# Reshaping an antibody interface against ThiS

The target is ThiS, a small sulfur carrier protein from a Bacteroidales bacterium. An antibody Fv meets it at a site made mostly of loops and short helical stretches, mixing hydrophobic and acidic side chains.

Target sequence: MTIYLNNEPIKLEKSIFLSDFLKQKNISTQGIAIAIDQTIIPRTQWEETLLMPDQKILIIHAVTGG

Starting antibody: VH: DVQLQESGPGLVKPSQSLSLTCTVTGYSITSGTLSNWIRQFPGNKLEWMGYINYNGSTYYNPSLKSRISITRDTSKNQFFLQLNSVTTEDTATYYCAIIRRTGDYWGQGTLVTVSA VL: DIVLTQSPTIMSVSPGEKVTLTCSASSSLNSQLLYWYQQKPGSSPKVWIYSASKLASGVPARFSGSGSGTSYSLTISSMEAEDAASYFCLQIESTTLTFGGGTKLELK

Modelled complex:
Amino acid sequence: MTIYLNNEPIKLEKSIFLSDFLKQKNISTQGIAIAIDQTIIPRTQWEETLLMPDQKILIIHAVTGG
Amino acid sequence: DVQLQESGPGLVKPSQSLSLTCTVTGYSITSGTLSNWIRQFPGNKLEWMGYINYNGSTYYNPSLKSRISITRDTSKNQFFLQLNSVTTEDTATYYCAIIRRTGDYWGQGTLVTVSA
Amino acid sequence: DIVLTQSPTIMSVSPGEKVTLTCSASSSLNSQLLYWYQQKPGSSPKVWIYSASKLASGVPARFSGSGSGTSYSLTISSMEAEDAASYFCLQIESTTLTFGGGTKLELK
Repeated sequence: MTIYLNNEPIKLEKSIFLSDFLKQKNISTQGIAIAIDQTIIPRTQWEETLLMPDQKILIIHAVTGG
Repeated sequence: DVQLQESGPGLVKPSQSLSLTCTVTGYSITSGTLSNWIRQFPGNKLEWMGYINYNGSTYYNPSLKSRISITRDTSKNQFFLQLNSVTTEDTATYYCAIIRRTGDYWGQGTLVTVSA
Repeated sequence: DIVLTQSPTIMSVSPGEKVTLTCSASSSLNSQLLYWYQQKPGSSPKVWIYSASKLASGVPARFSGSGSGTSYSLTISSMEAEDAASYFCLQIESTTLTFGGGTKLELK
């Protein structure tokens, strides 16, 4: 299956949860938000969110204020 | 507490459409999970029918092809099953379920009998 | 198209015996998306094991899960009367879900 991370295609052999995908790609989770197909996925749901074919994942870096 | 409840007619005539509603309380169907319809035949076999995912995309069991439609109403936190052109082989207990990584929520099931 | 095969269809065991239930797949699976369900008569299925080997909340420690690739197992170290139920495996692959045919576990 293919997904898109910041518009870059990534091929996955099997379905994977969002949290495991971030670990596999060594993406730091501090100070970021994640959107899939223009829907923000709350951090509390990352472990439960299964990635689907052709989904567009956007990493949004927040400006830290606290 | 999370509850799922199936509702709809328990008896449907052959060649008609079966329509069911799943009403979900205590959990949002737009959370990053899958809202499923699953049926259990006499003899206990389970068949996944399809799901509507958190963003509204639908995926169906190929064996049900174009007979099945799953829709939702996010304002009422409900999702729906329509199965067209039913036969007596569609007689089963129908469950709605939200399937999660570490657990799931199931309705109690509703028996739908297809009979003349 | 993944097929999950569970054999035997019915298994009768005495209290205290070790039980091993198997789930065989037609092709290699992602073990993180392999589930086991327990179902008692009159009730809906309940997730029992997730990610092939992790126990769901409230599941007794006598249960364990193992496997990879095409072969997965649910084991009960010592059969208890309350363990008599039907057990199903489930796989999520790409955009589809597949249930095994189930094994009915009976107390002898």

All structures and outcomes here are computed, so each statement about binding is a prediction from a modelled interface. Antibody residues are marked HC (heavy chain) or LC (light chain) and numbered sequentially along each chain; unmarked residues belong to ThiS. Each step modifies the current lead, initially the starting antibody, and is compared with it.

## What does HC Thr33→Gly + HC Tyr54→Phe do?

The pair is predicted to be beneficial and becomes the current lead. In CDR-H2, HC Tyr54 packs against Ile41 and Thr49 and hydrogen-bonds to Gln55. Phenylalanine gives up that bond but adds Ile36 and Thr39, suggesting that this largely hydrophobic patch suits a nonpolar ring. HC position 33 only grazes Glu48 either way, and neither substitution is tested alone.

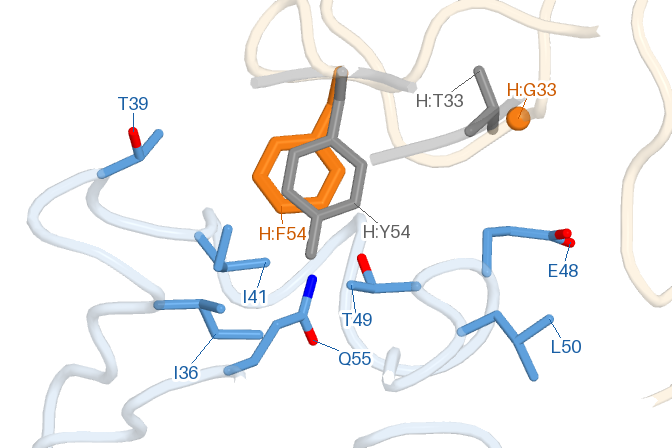
HC Tyr54→Phe and HC Thr33→Gly near Ile36, Thr39, Ile41 and Glu48, with old side chains gray, new ones orange and target residues blue. Here and below, any dashes link polar atoms that lie close in one sampled model; some don't hold up in repeat predictions, and the text doesn't count them.

## How does LC Leu33→Trp fare?

Predicted binding is much weaker. LC Leu33, in CDR-L1, rests against Phe17 and Leu50, whereas the tryptophan variant cannot be placed reliably on the target. The larger ring may simply not fit.

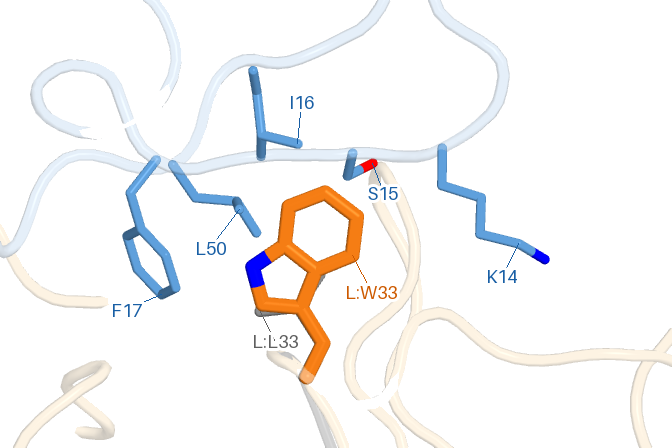
LC Leu33→Trp overlaid on the earlier pose, beside Phe17 and Leu50.

## What comes of HC Gly32→Ala + LC Leu34→Phe?

The modelled interaction gets stronger, and both are kept. In CDR-H1, HC Ala32 retains the backbone hydrogen bond to Gln45 and adds packing against Gln45, Glu48 and Thr49, although HC Phe54 lets go of Thr49. The methyl group plausibly fills a small gap. LC position 34 makes no lasting contact before or after, but could contribute indirectly.

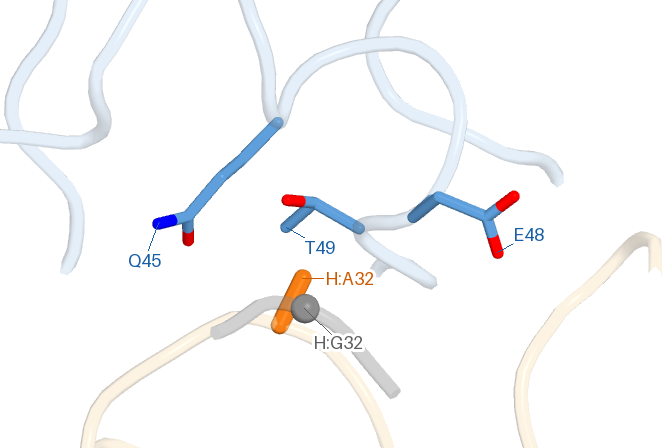
HC Gly32→Ala beside Gln45, Glu48 and Thr49.

## What about HC Ser35→Phe + HC Gly103→Ser + LC Gln32→Glu?

This trio is predicted to be advantageous and is carried forward. The contacts offer little explanation: HC Phe35 stays off the target, HC Ser103 merely brushes Glu48, and LC Glu32 brings a negative charge near the acidic Asp20. Nearby, HC Arg101 trades a hydrogen bond to Glu47 for packing, and HC Thr102 settles against Glu48, so CDR-H3 may be seated differently.

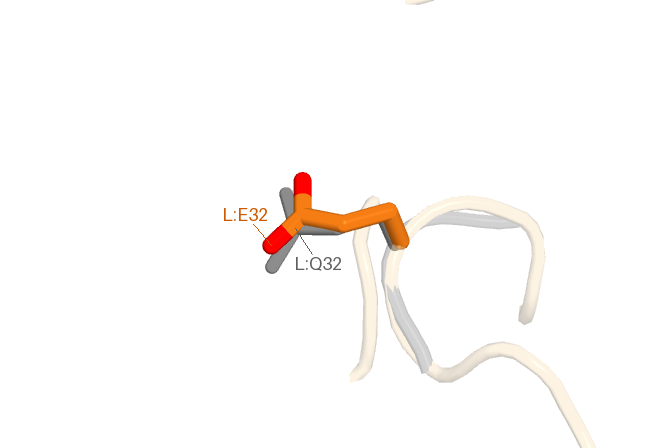
LC Gln32→Glu, with no target residue near enough to draw.

## Where does HC Phe54→Gln + HC Arg101→Val lead?

The result is far inferior by the score, with no dependable binding pose. HC Arg101 normally packs against Phe17, Glu47 and Glu48 and forms a salt bridge with Asp20. Valine lacks its reach and charge, while glutamine puts a polar group where the HC Phe54 ring meets the isoleucines. Either could be responsible.

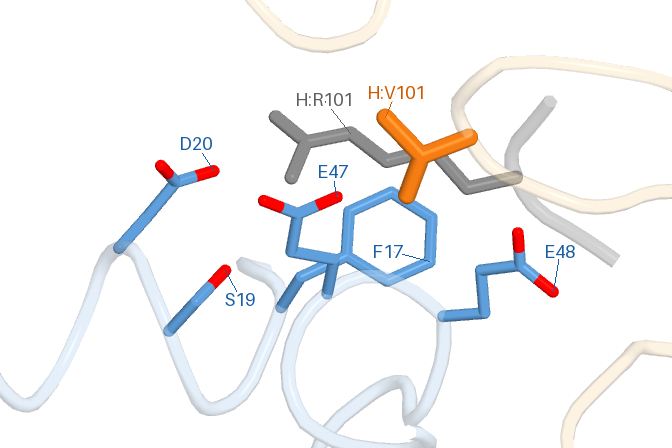
HC Arg101→Val with Phe17, Asp20, Glu47 and Glu48.

## What happens with HC Tyr51→Arg + HC Arg101→Trp?

The pair is predicted to be severely damaging, and the model finds no convincing placement. HC Tyr51 ordinarily lies against Met52. Tryptophan offers bulk at HC position 101 but no positive charge for Asp20, a likely cost in this acidic corner.

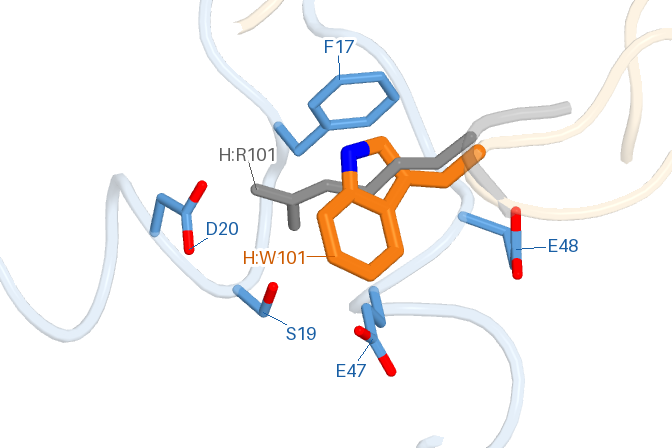
HC Arg101→Trp overlaid on the earlier pose, near Phe17, Asp20 and Glu48.

## What does LC Thr96→Ser change?

It is predicted to be neutral and is not adopted. Neither side chain holds a steady target contact from this CDR-L3 position, so the lost methyl probably matters little.

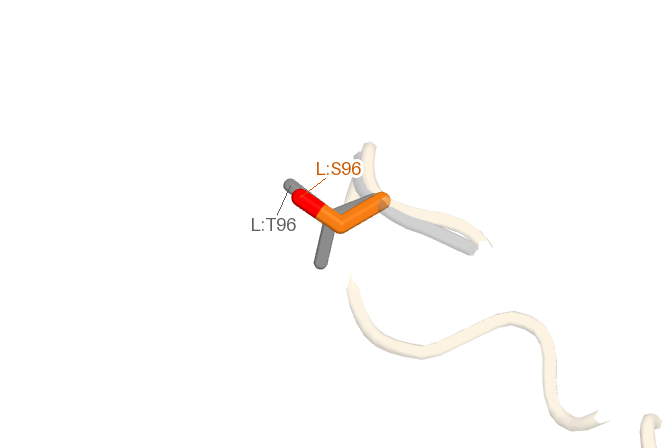
LC Thr96→Ser, with no target residue within drawing range.

## And LC Thr95→Val?

Predicted binding is essentially unchanged, so the current lead stands. Both residues pack against Met52 and Pro53. They are similar in shape, which seems to matter more here than the hydroxyl.

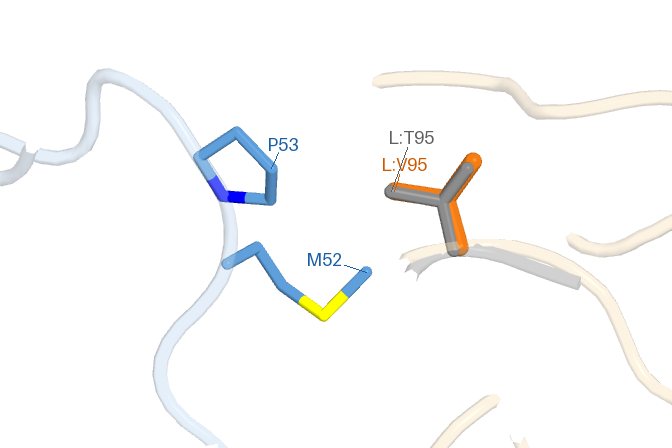
LC Thr95→Val beside Met52 and Pro53.

## How does HC Tyr51→Val + HC Asn55→Glu + LC Ser94→Arg turn out?

The combination is predicted to be deleterious. HC Val51 loses the contact with Met52. HC Asn55 hydrogen-bonds to Asp37, whereas glutamate bonds to Gln55 and presses its negative charge against Asp37. Lost packing and repulsion may outweigh the gains, which include a backbone hydrogen bond from LC Arg94 to Ser15.

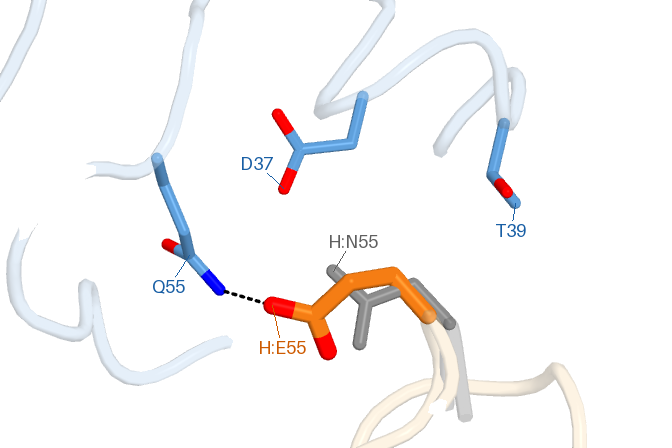
HC Asn55→Glu with Asp37, Thr39 and Gln55.

## What is the effect of HC Asn53→Arg + HC Phe54→Ser?

The modelled interaction gets weaker. HC Arg53 packs against Met52, which asparagine hardly reaches, but HC Ser54 abandons Ile36, Thr39 and Ile41. Losing the ring is the likelier cause, though the two effects are not separated.

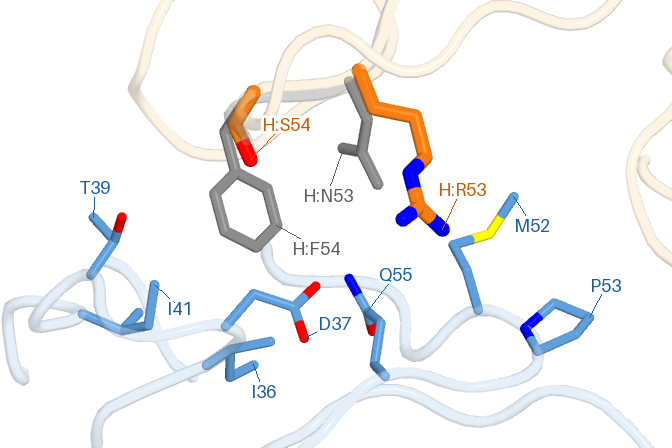
HC Phe54→Ser and HC Asn53→Arg near Ile36, Thr39, Ile41 and Met52.

## What follows from LC Asn30→Thr + LC Tyr35→His + LC Ser94→Tyr?

Predicted binding is weaker. LC Thr30 still packs against Lys14 but lacks asparagine's hydrogen bond to the Ser15 backbone, and LC His35 loses a faint touch on Phe17. LC Tyr94 reaches Met1, Glu13 and Lys14, with hydrogen bonds to Glu13 and Ser15. Added contacts evidently do not guarantee a better prediction, and the culprit is unclear.

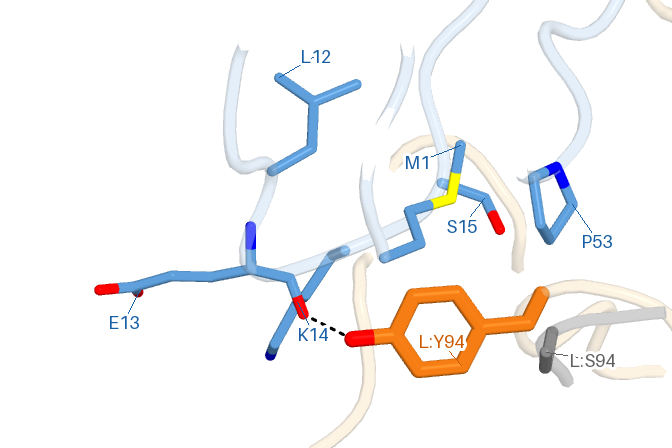
LC Ser94→Tyr with Met1, Glu13, Lys14 and Ser15.

## What does HC Tyr51→Arg do alone?

It is predicted to be damaging. Arginine only skims Leu50 and Met52, where tyrosine packs properly against Met52, and HC Phe54 slips off Thr39. New polar contacts from CDR-H3 do not compensate. A flexible, charged chain seems a poor replacement for a flat ring here.

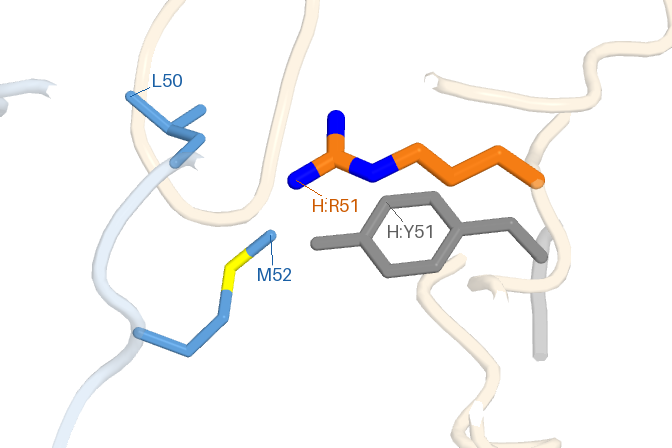
HC Tyr51→Arg beside Leu50 and Met52.

## How about HC Tyr51→Phe + LC Glu32→Arg + LC Leu33→Arg?

This variant is inferior by the score. HC Phe51 keeps Met52, and LC Arg32 turns the like-charge pairing with Asp20 into a salt bridge. However, LC Arg33 gives up Phe17 while gaining Ser15, and LC Asn30 stops packing against Lys14. Putting a charge on leucine's hydrophobic seat may cost more than the bridge returns.

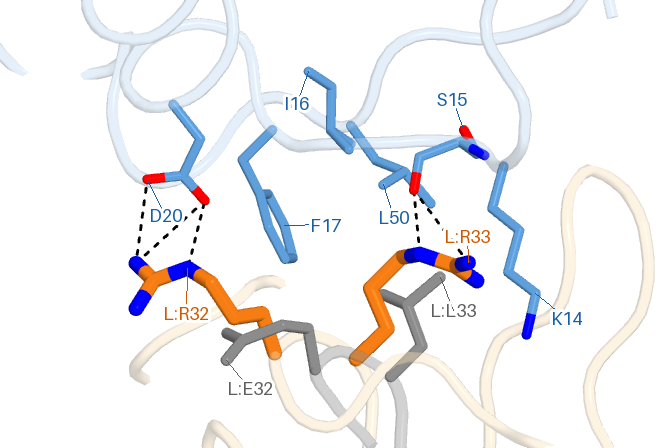
LC Leu33→Arg and LC Glu32→Arg near Ser15, Phe17, Asp20 and Leu50.

## What results from HC Arg100→Phe + HC Arg101→Ile + LC Asn30→Trp?

The modelled interaction gets far weaker, leaving no trustworthy pose. CDR-H3 loses the arginines that face Asp20, Glu47 and Glu48, and a bulky ring replaces the amide that bonds to Ser15. Every variant lacking HC Arg101 shows this collapse, although each carries other substitutions too.

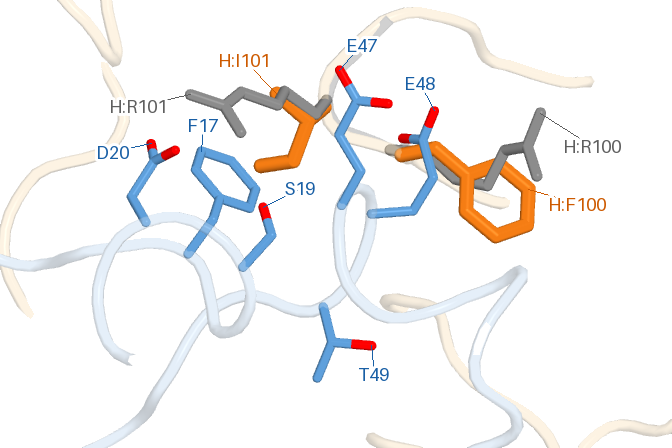
HC Arg101→Ile and HC Arg100→Phe overlaid on the earlier pose, near Asp20, Glu47 and Glu48.

## How does HC Gly33→Asn + HC Tyr51→Phe compare?

The pair is predicted to be tolerated, without displacing the current lead. HC Phe51 keeps Met52, while HC Asn33 only brushes Gln45 and Glu48. Gln45 exchanges its hydrogen bonds with HC Ser31 and HC Ala32 for one with HC Tyr27, and HC Arg100 gains a salt bridge to Glu48. These shifts appear to cancel.

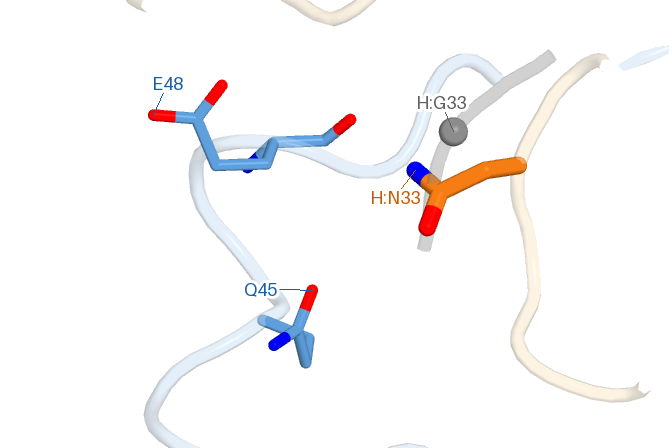
HC Gly33→Asn beside Gln45 and Glu48.

## What does HC Asn53→Ile bring?

Predicted binding is stronger, making this the current lead. Asparagine sits at the fringe of Met52 and Gln55, whereas isoleucine packs against Met52, and HC Arg101 regains its hydrogen bond to the Glu47 backbone. A hydrophobic side chain probably suits the methionine better than an amide does.

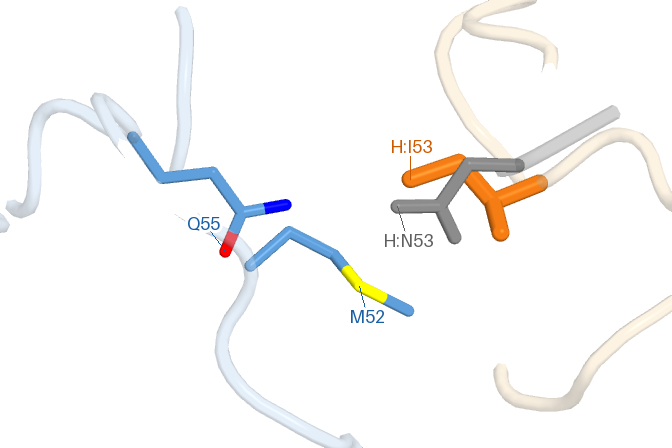
HC Asn53→Ile beside Met52 and Gln55.

## What does HC Tyr51→Phe do alone?

It is predicted to be neutral, and tyrosine stays. Both rings pack against Met52, so the hydroxyl appears dispensable.

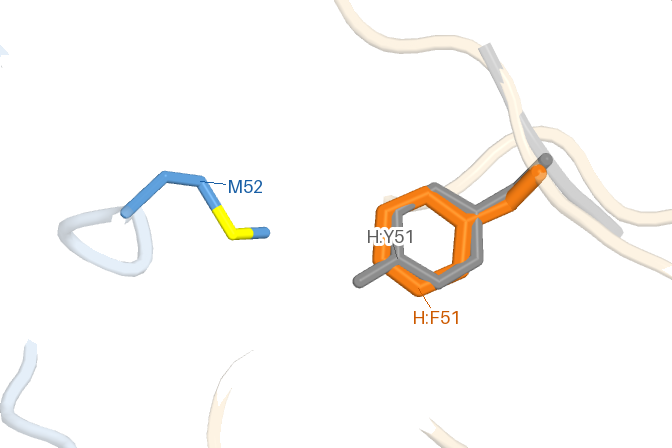
HC Tyr51→Phe beside Met52.

## The resulting design and what ThiS favors

The best design is the one obtained with HC Asn53→Ile, and its predicted binding is far stronger than the starting antibody's, in a confidently modelled pose. It carries HC Gly32→Ala + HC Thr33→Gly + HC Ser35→Phe + HC Asn53→Ile + HC Tyr54→Phe + HC Gly103→Ser + LC Gln32→Glu + LC Leu34→Phe.

Final antibody: VH: DVQLQESGPGLVKPSQSLSLTCTVTGYSITSAGLFNWIRQFPGNKLEWMGYIIFNGSTYYNPSLKSRISITRDTSKNQFFLQLNSVTTEDTATYYCAIIRRTSDYWGQGTLVTVSA VL: DIVLTQSPTIMSVSPGEKVTLTCSASSSLNSELFYWYQQKPGSSPKVWIYSASKLASGVPARFSGSGSGTSYSLTISSMEAEDAASYFCLQIESTTLTFGGGTKLELK

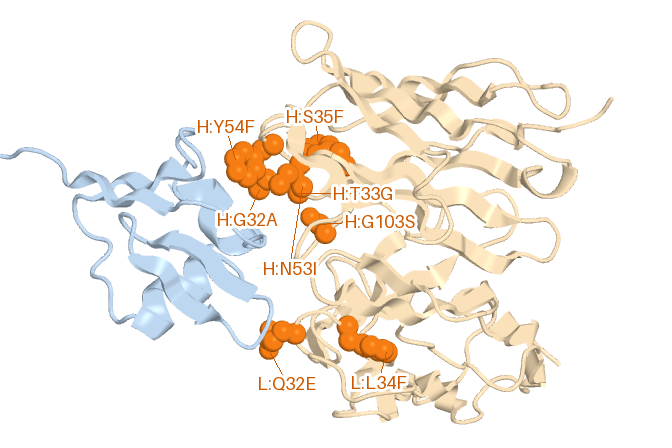
The final complex, with ThiS pale blue, the antibody pale orange and side chains that differ from the start as orange spheres.

The predictions favor hydrophobic coverage from CDR-H2: phenylalanine at HC position 54 against Ile36, Thr39 and Ile41, and around Met52, an aromatic ring at HC position 51 with isoleucine at HC position 53. Small HC Ala32 fits beside Gln45, and medium-sized LC Leu33 suits Phe17 and Leu50.

For the polar contacts, they favor keeping HC Arg101 against Asp20 and Glu47, HC Arg100 and HC Thr102 beside Glu48, and asparagines at HC position 55 and LC position 30 for Asp37 and Ser15. Conservative changes at LC positions 95 and 96 are tolerated.

The clearest things to avoid are tryptophan at LC position 33 and arginine at HC position 51. Combined substitutions also argue, less directly, against removing HC Arg101, making HC position 54 small or polar, charging LC position 33, and placing an acid against Asp37.